# Editing an antibody Fv against an EH domain-containing protein

Our target is an EH domain-containing protein from Passeriformes: MKDKAKYDEIFYGLAPDGGKLSGRRAKGWMVASNLPSSVLGRIWQLSDVDRDGMLDHEEFALAGHLIGAKLEGRGLPADLPPRLVPPSKRRHKGSAE

We start from this Fv, its heavy (H:) and light (L:) chains each numbered sequentially: VH: QVQLQQSGDDLVKPGASVKLSCKASGYTFTDYNMDWIKQRPGQGLEWIGRIVPANGKTYYNEIFKGKATLTVDISSSTAYIQLSSLSSEDSAVYFCARLDALFGVYEYWGQGTSVTVSS VL: DIQMTQSPASLSASVGETVTITCRTSGDSDNDIAWYQQKQGKSPQLLVYNANILADGVPSRFSGSGSVTQYTLKISSLQPEDFGNYYCQHSGDKPVTFGGGTKVEIK

A model of the two together, with the target as the first chain:
Amino acid sequence: MKDKAKYDEIFYGLAPDGGKLSGRRAKGWMVASNLPSSVLGRIWQLSDVDRDGMLDHEEFALAGHLIGAKLEGRGLPADLPPRLVPPSKRRHKGSAE
Amino acid sequence: QVQLQQSGDDLVKPGASVKLSCKASGYTFTDYNMDWIKQRPGQGLEWIGRIVPANGKTYYNEIFKGKATLTVDISSSTAYIQLSSLSSEDSAVYFCARLDALFGVYEYWGQGTSVTVSS
Amino acid sequence: DIQMTQSPASLSASVGETVTITCRTSGDSDNDIAWYQQKQGKSPQLLVYNANILADGVPSRFSGSGSVTQYTLKISSLQPEDFGNYYCQHSGDKPVTFGGGTKVEIK
Repeated sequence: MKDKAKYDEIFYGLAPDGGKLSGRRAKGWMVASNLPSSVLGRIWQLSDVDRDGMLDHEEFALAGHLIGAKLEGRGLPADLPPRLVPPSKRRHKGSAE
Repeated sequence: QVQLQQSGDDLVKPGASVKLSCKASGYTFTDYNMDWIKQRPGQGLEWIGRIVPANGKTYYNEIFKGKATLTVDISSSTAYIQLSSLSSEDSAVYFCARLDALFGVYEYWGQGTSVTVSS
Repeated sequence: DIQMTQSPASLSASVGETVTITCRTSGDSDNDIAWYQQKQGKSPQLLVYNANILADGVPSRFSGSGSVTQYTLKISSLQPEDFGNYYCQHSGDKPVTFGGGTKVEIK
């Protein structure tokens, strides 16, 4: 993803706990984009690939990418395309949950 | 048009168990966590717990551990709460509500199910 | 755990008046505060989240403010449809907690 190092710097500046950011710790940064809250909630849901309710540094960079795309006027995908899924989060072939 | 449709009201005896349902529609069930909230007559709101439909993981308010059991059926897009060993303190309205994980709030609520425990 | 102290427990006001409801938290809440309206026999409805962001479809006479441990919901120009109960919520990490509620009665 473009600007991964920038997003990592922001991520660690938000004081993650155990390598993860909760919505509470990330929301100020996300709200600062001035995107509507419904859009930010969807970006969060798309970025939280493992559905643990928190973002690690790879998921955070994905959220930053999606915010940027939306600010440039691009739409959000209905589902996260496989190539945007962080490598460490990719599922094996077959059924997924 | 997100909807959370809860099961009908129940009158139950002390010591029994009851299982309440919350059927979700208008969104992908596994995309959002579901919380349950209790409201006793004339009282405020009390968080019971949360379930992650994608993997079935649960988180409970300590005071409801052993009282409440949260489950889901992904194929029917339905969340459940089972209340055990019912007593008069369990007489309440029980709500399901869809969690916005970024803001920690509930924009969508079920209509509530009233449970009355009577001797 | 963050405890929530909501005041007043009840109030009566005339149509057109401005009322303020206060929620004090037991610790620095970093704007993790939401406000709900609940009418008799209905489920709660989100009014305000992140302390000061108005939920979609909520009339602009509702506003939220505050910081650190003291947060307020303000209803300007009270309307007959505004009667009911109001609850603050700490919207941070688990467990979720709610204030004790404020009953608003319209004269």

Every structure and effect here is computed, by predicting and comparing interfaces, rather than measured.

## Around target R24 and K27

We first examine G to N at position L:92, and predicted binding is about the same. Glycine only grazes target R24, and asparagine does no more. The starting design remains our baseline.

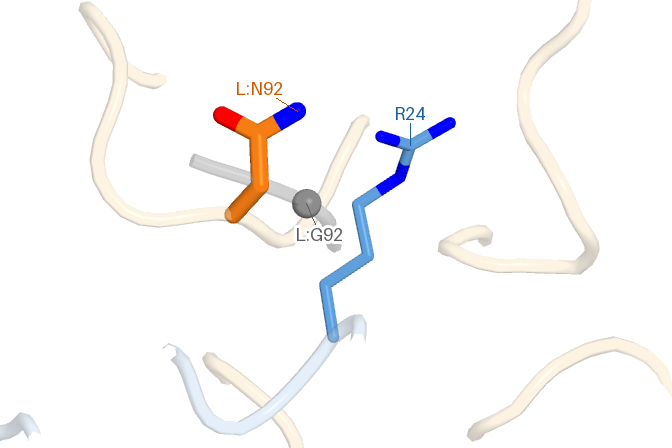
G to N at position L:92 beside target R24, with old side chains gray, new ones orange and target residues blue. Only one of the repeated predictions is pictured each time, with dashes for its possible hydrogen bonds; the text counts only contacts that most of the models share.

With A to T at position H:54 and N to D at position L:50, engagement with the target likely fades. In the baseline, H:A54 rests against target R51 and L:N50 hydrogen-bonds to target K27. An aspartate near lysine sounds attractive, but this variant cannot be placed reliably, and we cannot separate the edits.

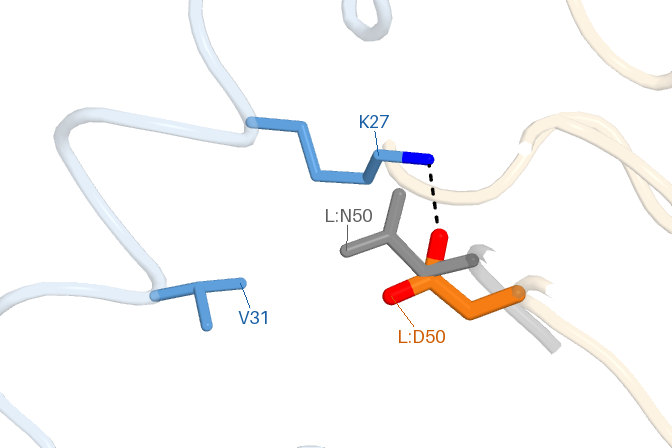
N to D at position L:50, with target K27 and V31.

Note that L to G at position H:102, with Y to R at position L:49, is expected to weaken the complex. H:L102 nestles among target G23, K27, M30, L40 and W44, while L:Y49 hydrogen-bonds to target S37. The new arrangement is uncertain, and losing either interaction could matter.

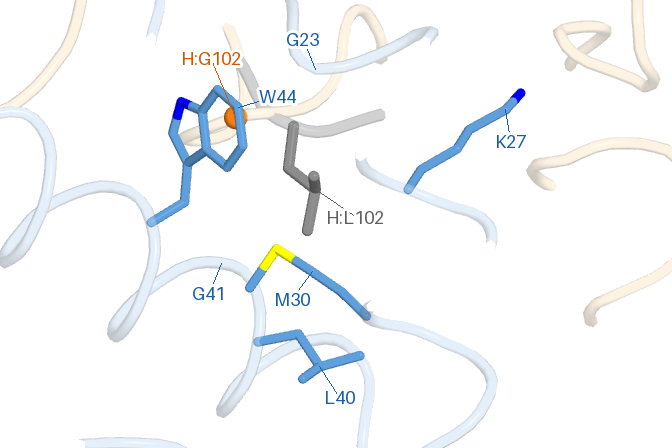
L to G at position H:102, overlaid on the baseline's pose, among target G23, K27, M30, L40, G41 and W44.

Applied alone, D to I at position L:32 is predicted to be detrimental. The aspartate forms salt bridges with target R24 and K27. We get no dependable structure, but isoleucine cannot pair with those charges, a plausible reason for the loss.

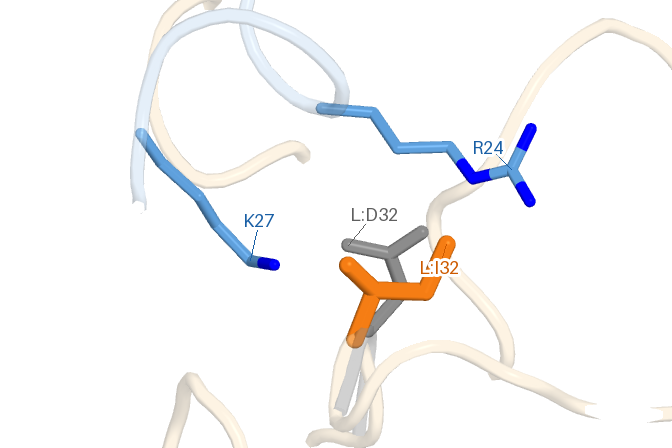
D to I at position L:32, with target R24 and K27.

When we apply D to N at position L:93, binding should weaken. L:D93 only brushes target S22 and R24, and the variant's placement is unclear, so contacts explain little. Its negative charge may help at a distance.

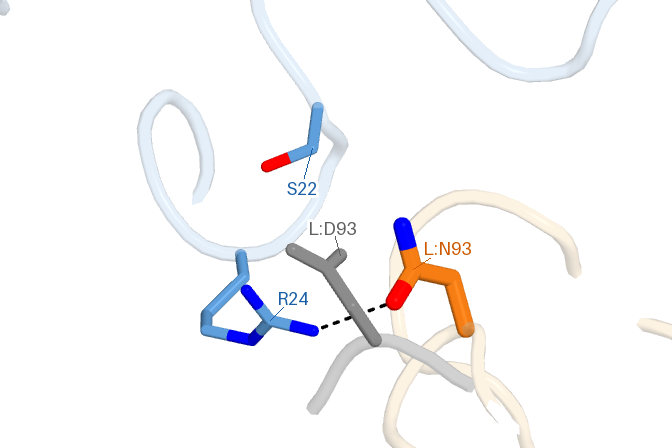
D to N at position L:93, with target S22 and R24.

## CDR-H3 and the surface around target W44

Next we evaluate A to F at position H:101 with N to G at position L:50, and the predicted binder is looser than the baseline. H:A101 lightly touches target G23 and W44. Phenylalanine might crowd that spot, while glycine gives up the side chain that bonds to target K27. Without a reliable pose, both remain guesses.

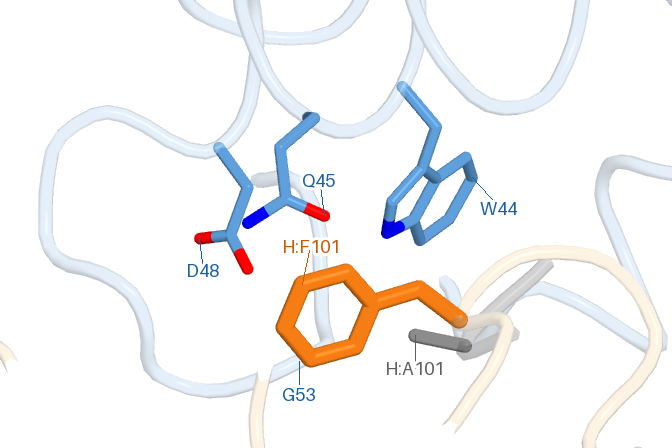
A to F at position H:101, with target W44, Q45, D48 and G53.

Here we examine L to A at position H:102, and predicted binding diminishes. The variant has no settled pose, but this time the leucine is tested alone. A methyl group is probably too short to fill the largely hydrophobic space beside target M30, L40 and W44.

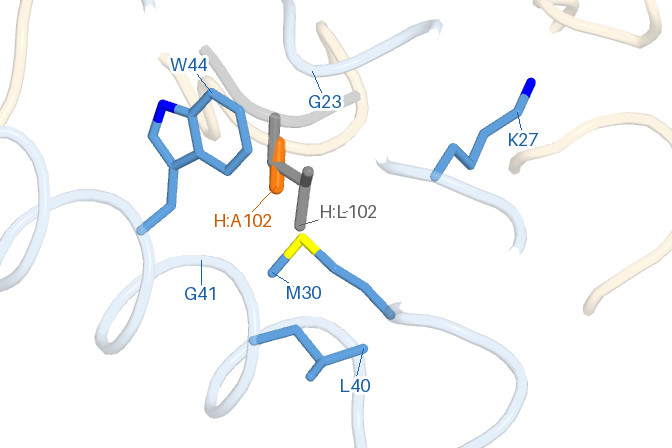
L to A at position H:102, among target G23, K27, M30, L40, G41 and W44.

With A to S at position H:101, engagement likely intensifies. Serine keeps the light contact with target G23 and W44 and also grazes target G53. A small polar group may suit this spot, though the contacts change little. This variant becomes the baseline.

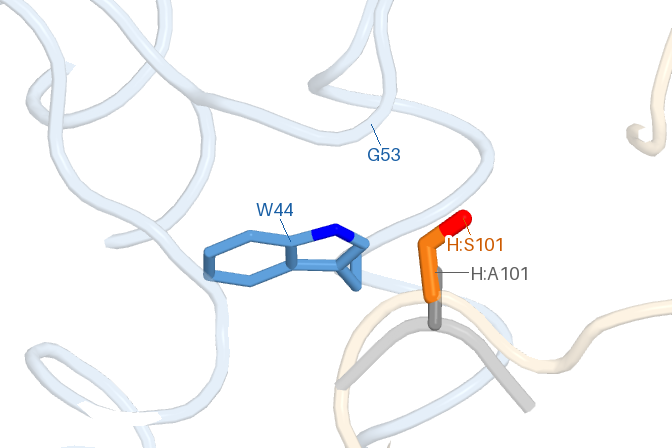
A to S at position H:101, with target W44 and G53.

Now S to G at position H:101, with D to A at position L:32, is expected to weaken the complex. We remove both the new hydroxyl and the charge that pairs with target R24 and K27. Either could be responsible, and the resulting geometry is unresolved.

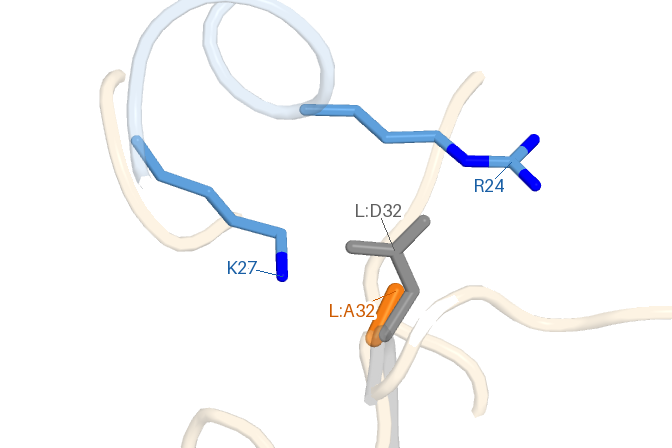
D to A at position L:32, with target R24 and K27.

Applied to this baseline, S to T at position H:101 is predicted to harm binding. Threonine keeps a hydroxyl but adds a methyl branch, which may fit poorly near target W44 and G53. We have no trustworthy pose to confirm that.

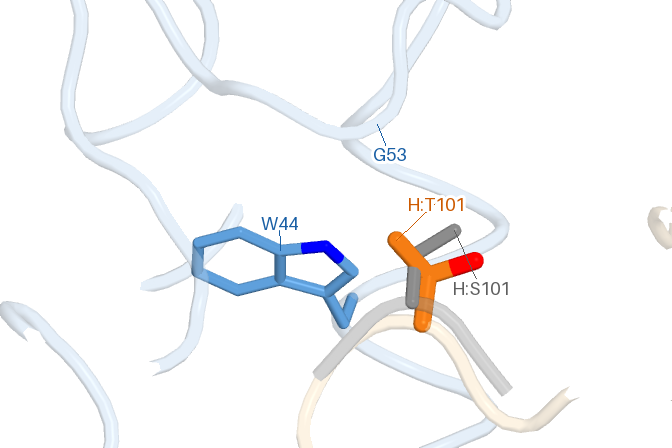
S to T at position H:101, with target W44 and G53.

When we apply F to W at position H:103, binding should strengthen greatly. Both rings lie against target K27, V31 and S37, but the larger indole may cover them more fully. Elsewhere, H:N33 gains a hydrogen bond to the backbone of target D52, and H:V52 settles against that same residue. We carry this variant forward as the baseline.

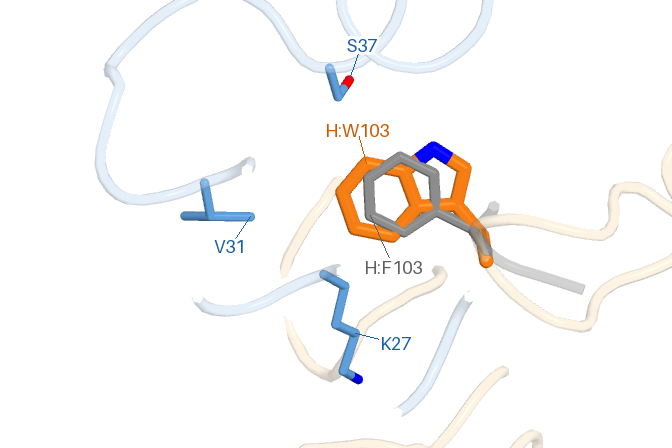
F to W at position H:103, with target K27, V31 and S37.

We evaluate S to T at position H:101 again, now alongside H:W103, and the modelled binder is far looser. Threonine keeps serine's packing against target G53 and even hydrogen-bonds to target W44. But both new contacts with target D52 vanish, as does a hydrogen bond from L:D93 to target S22. H:D31 gains a salt bridge to target R42 and contact with target Q45, yet approaches the like charge of target D79. The extra branch seems to shift the wider interface.

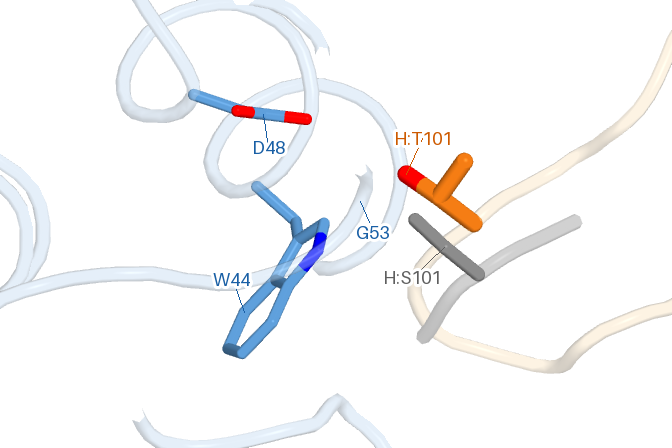
S to T at position H:101, with target W44, D48 and G53.

Here we examine S to D at position H:101, and predicted binding drops sharply. Aspartate lies against target W44 and G53 but sits close to target D48, which probably repels it. H:Y32 gains a hydrogen bond to target Q45, while H:N33 loses its bond to target D52.

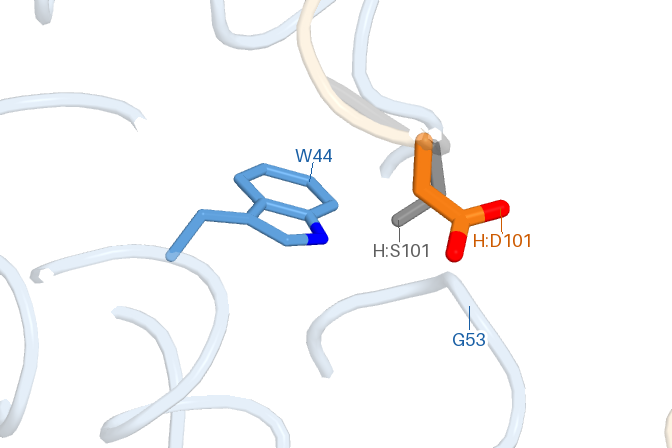
S to D at position H:101, with target W44 and G53.

With W to Y at position H:103, engagement likely fades. Tyrosine still meets target K27 and S37 but loses target V31. Since phenylalanine reaches that valine and also trails tryptophan, the breadth of the ring probably matters too.

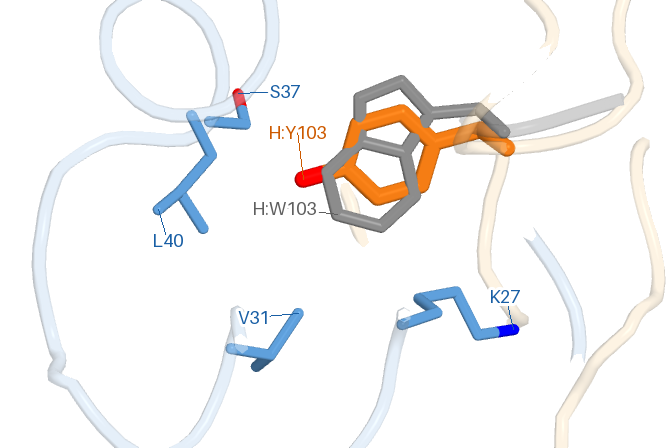
W to Y at position H:103, with target K27, V31, S37 and L40.

## CDR-H1 and the CDR3 loops

Note that T to D at position H:30, with L to W at position H:102, is expected to weaken the complex severely. H:T30 hydrogen-bonds to target R51 in the baseline, and tryptophan may overfill the leucine's space beside target W44. The variant's placement is too uncertain to single out either edit.

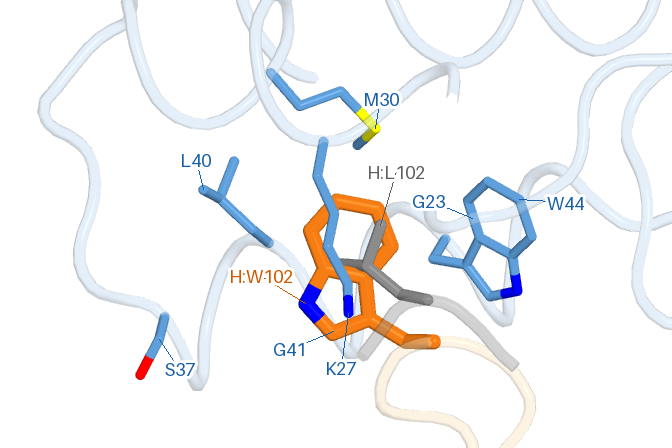
L to W at position H:102, among target G23, K27, M30, S37, L40, G41 and W44.

Applied together, N to L at position H:33 and G to D at position L:92 are predicted to benefit binding. H:L33 trades the backbone hydrogen bond to target D52 for packing against target D52 and G53. L:D92 forms a salt bridge with target R24, which glycine only skimmed, although L:D93 stops packing against that arginine. Either edit may supply the gain, and both enter the baseline.

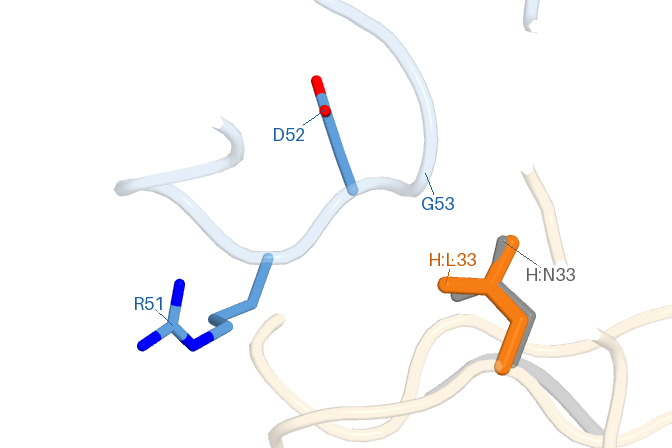
N to L at position H:33, with target R51, D52 and G53.

When we apply S to A at position H:101 and W to F at position H:103, binding should weaken. In this baseline, H:S101 hydrogen-bonds to target W44, whereas alanine can only lean against it. Phenylalanine keeps tryptophan's partners with a smaller ring. The result agrees with the earlier single edits.

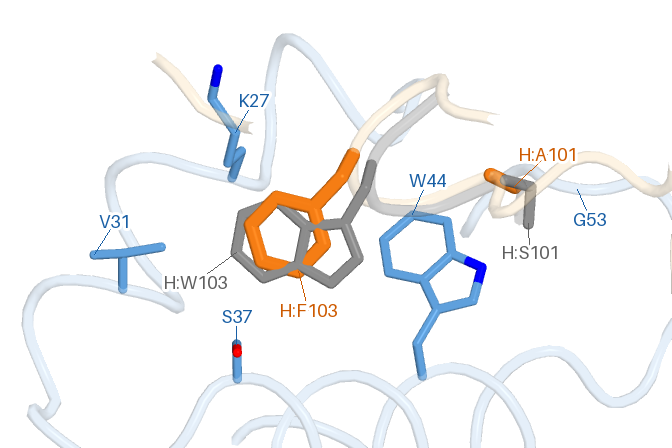
W to F at position H:103 and S to A at position H:101, with target K27, V31, S37, W44 and G53.

We now evaluate D to E at position H:31 with L to R at position H:33, and the computed binder is far looser. Glutamate keeps the salt bridge to target R51 and adds one to target R42, but loses the hydrogen bond to target Q45 and nears the negative target D79. Arginine, like leucine, lies against target D52 and G53. H:W103 gains a bond to the backbone of target S37, while H:V52 leaves target D52 and H:S101 loses its bond to target W44. The losses appear to outweigh the gains, whichever edit causes them.

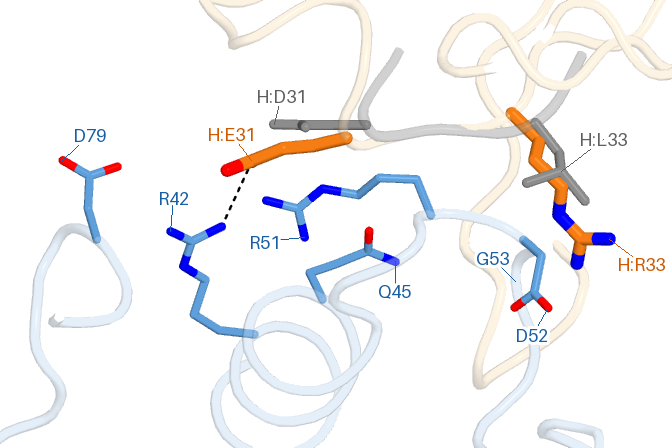
D to E at position H:31 and L to R at position H:33, with target R42, Q45, R51, D52, G53 and D79.

## The whole interface

The best design carries H:L33, H:S101, H:W103 and L:D92, and is predicted to bind far better than the start, with a confidently modelled interface: VH: QVQLQQSGDDLVKPGASVKLSCKASGYTFTDYLMDWIKQRPGQGLEWIGRIVPANGKTYYNEIFKGKATLTVDISSSTAYIQLSSLSSEDSAVYFCARLDSLWGVYEYWGQGTSVTVSS VL: DIQMTQSPASLSASVGETVTITCRTSGDSDNDIAWYQQKQGKSPQLLVYNANILADGVPSRFSGSGSVTQYTLKISSLQPEDFGNYYCQHSDDKPVTFGGGTKVEIK

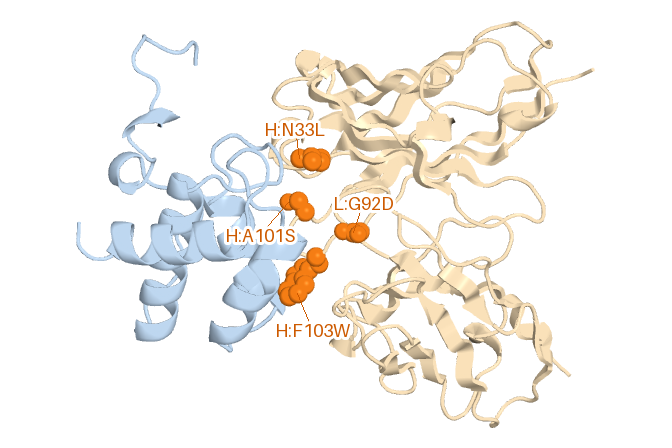
The final complex, with the target pale blue, the binder pale orange and side chains that differ from the start as orange spheres.

So what does this target want? At the center, the predictions favor a small hydroxyl-bearing serine at H:101 beside target W44 and G53, a leucine at H:102 against target M30, L40 and W44, and a broad tryptophan at H:103 across target K27, V31 and S37.

Around that core, they favor aspartates at L:32 and L:93, near target K27, R24 and S22, and the pairing of L:D92 at target R24 with H:L33 at target D52 and G53. The preferred design also keeps H:D31 at target Q45 and R51, and hydrogen bonds from L:Y49 to target S37 and L:N50 to target K27, though these positions are edited only in pairs.

The predictions argue against branching or negative charge at H:101, shrinking H:102 or perhaps enlarging it, smaller rings at H:103, and neutralizing the light chain's acidic patch. They also disfavor gaining a hydrogen bond or salt bridge at the price of bringing like charges together and disturbing contacts elsewhere.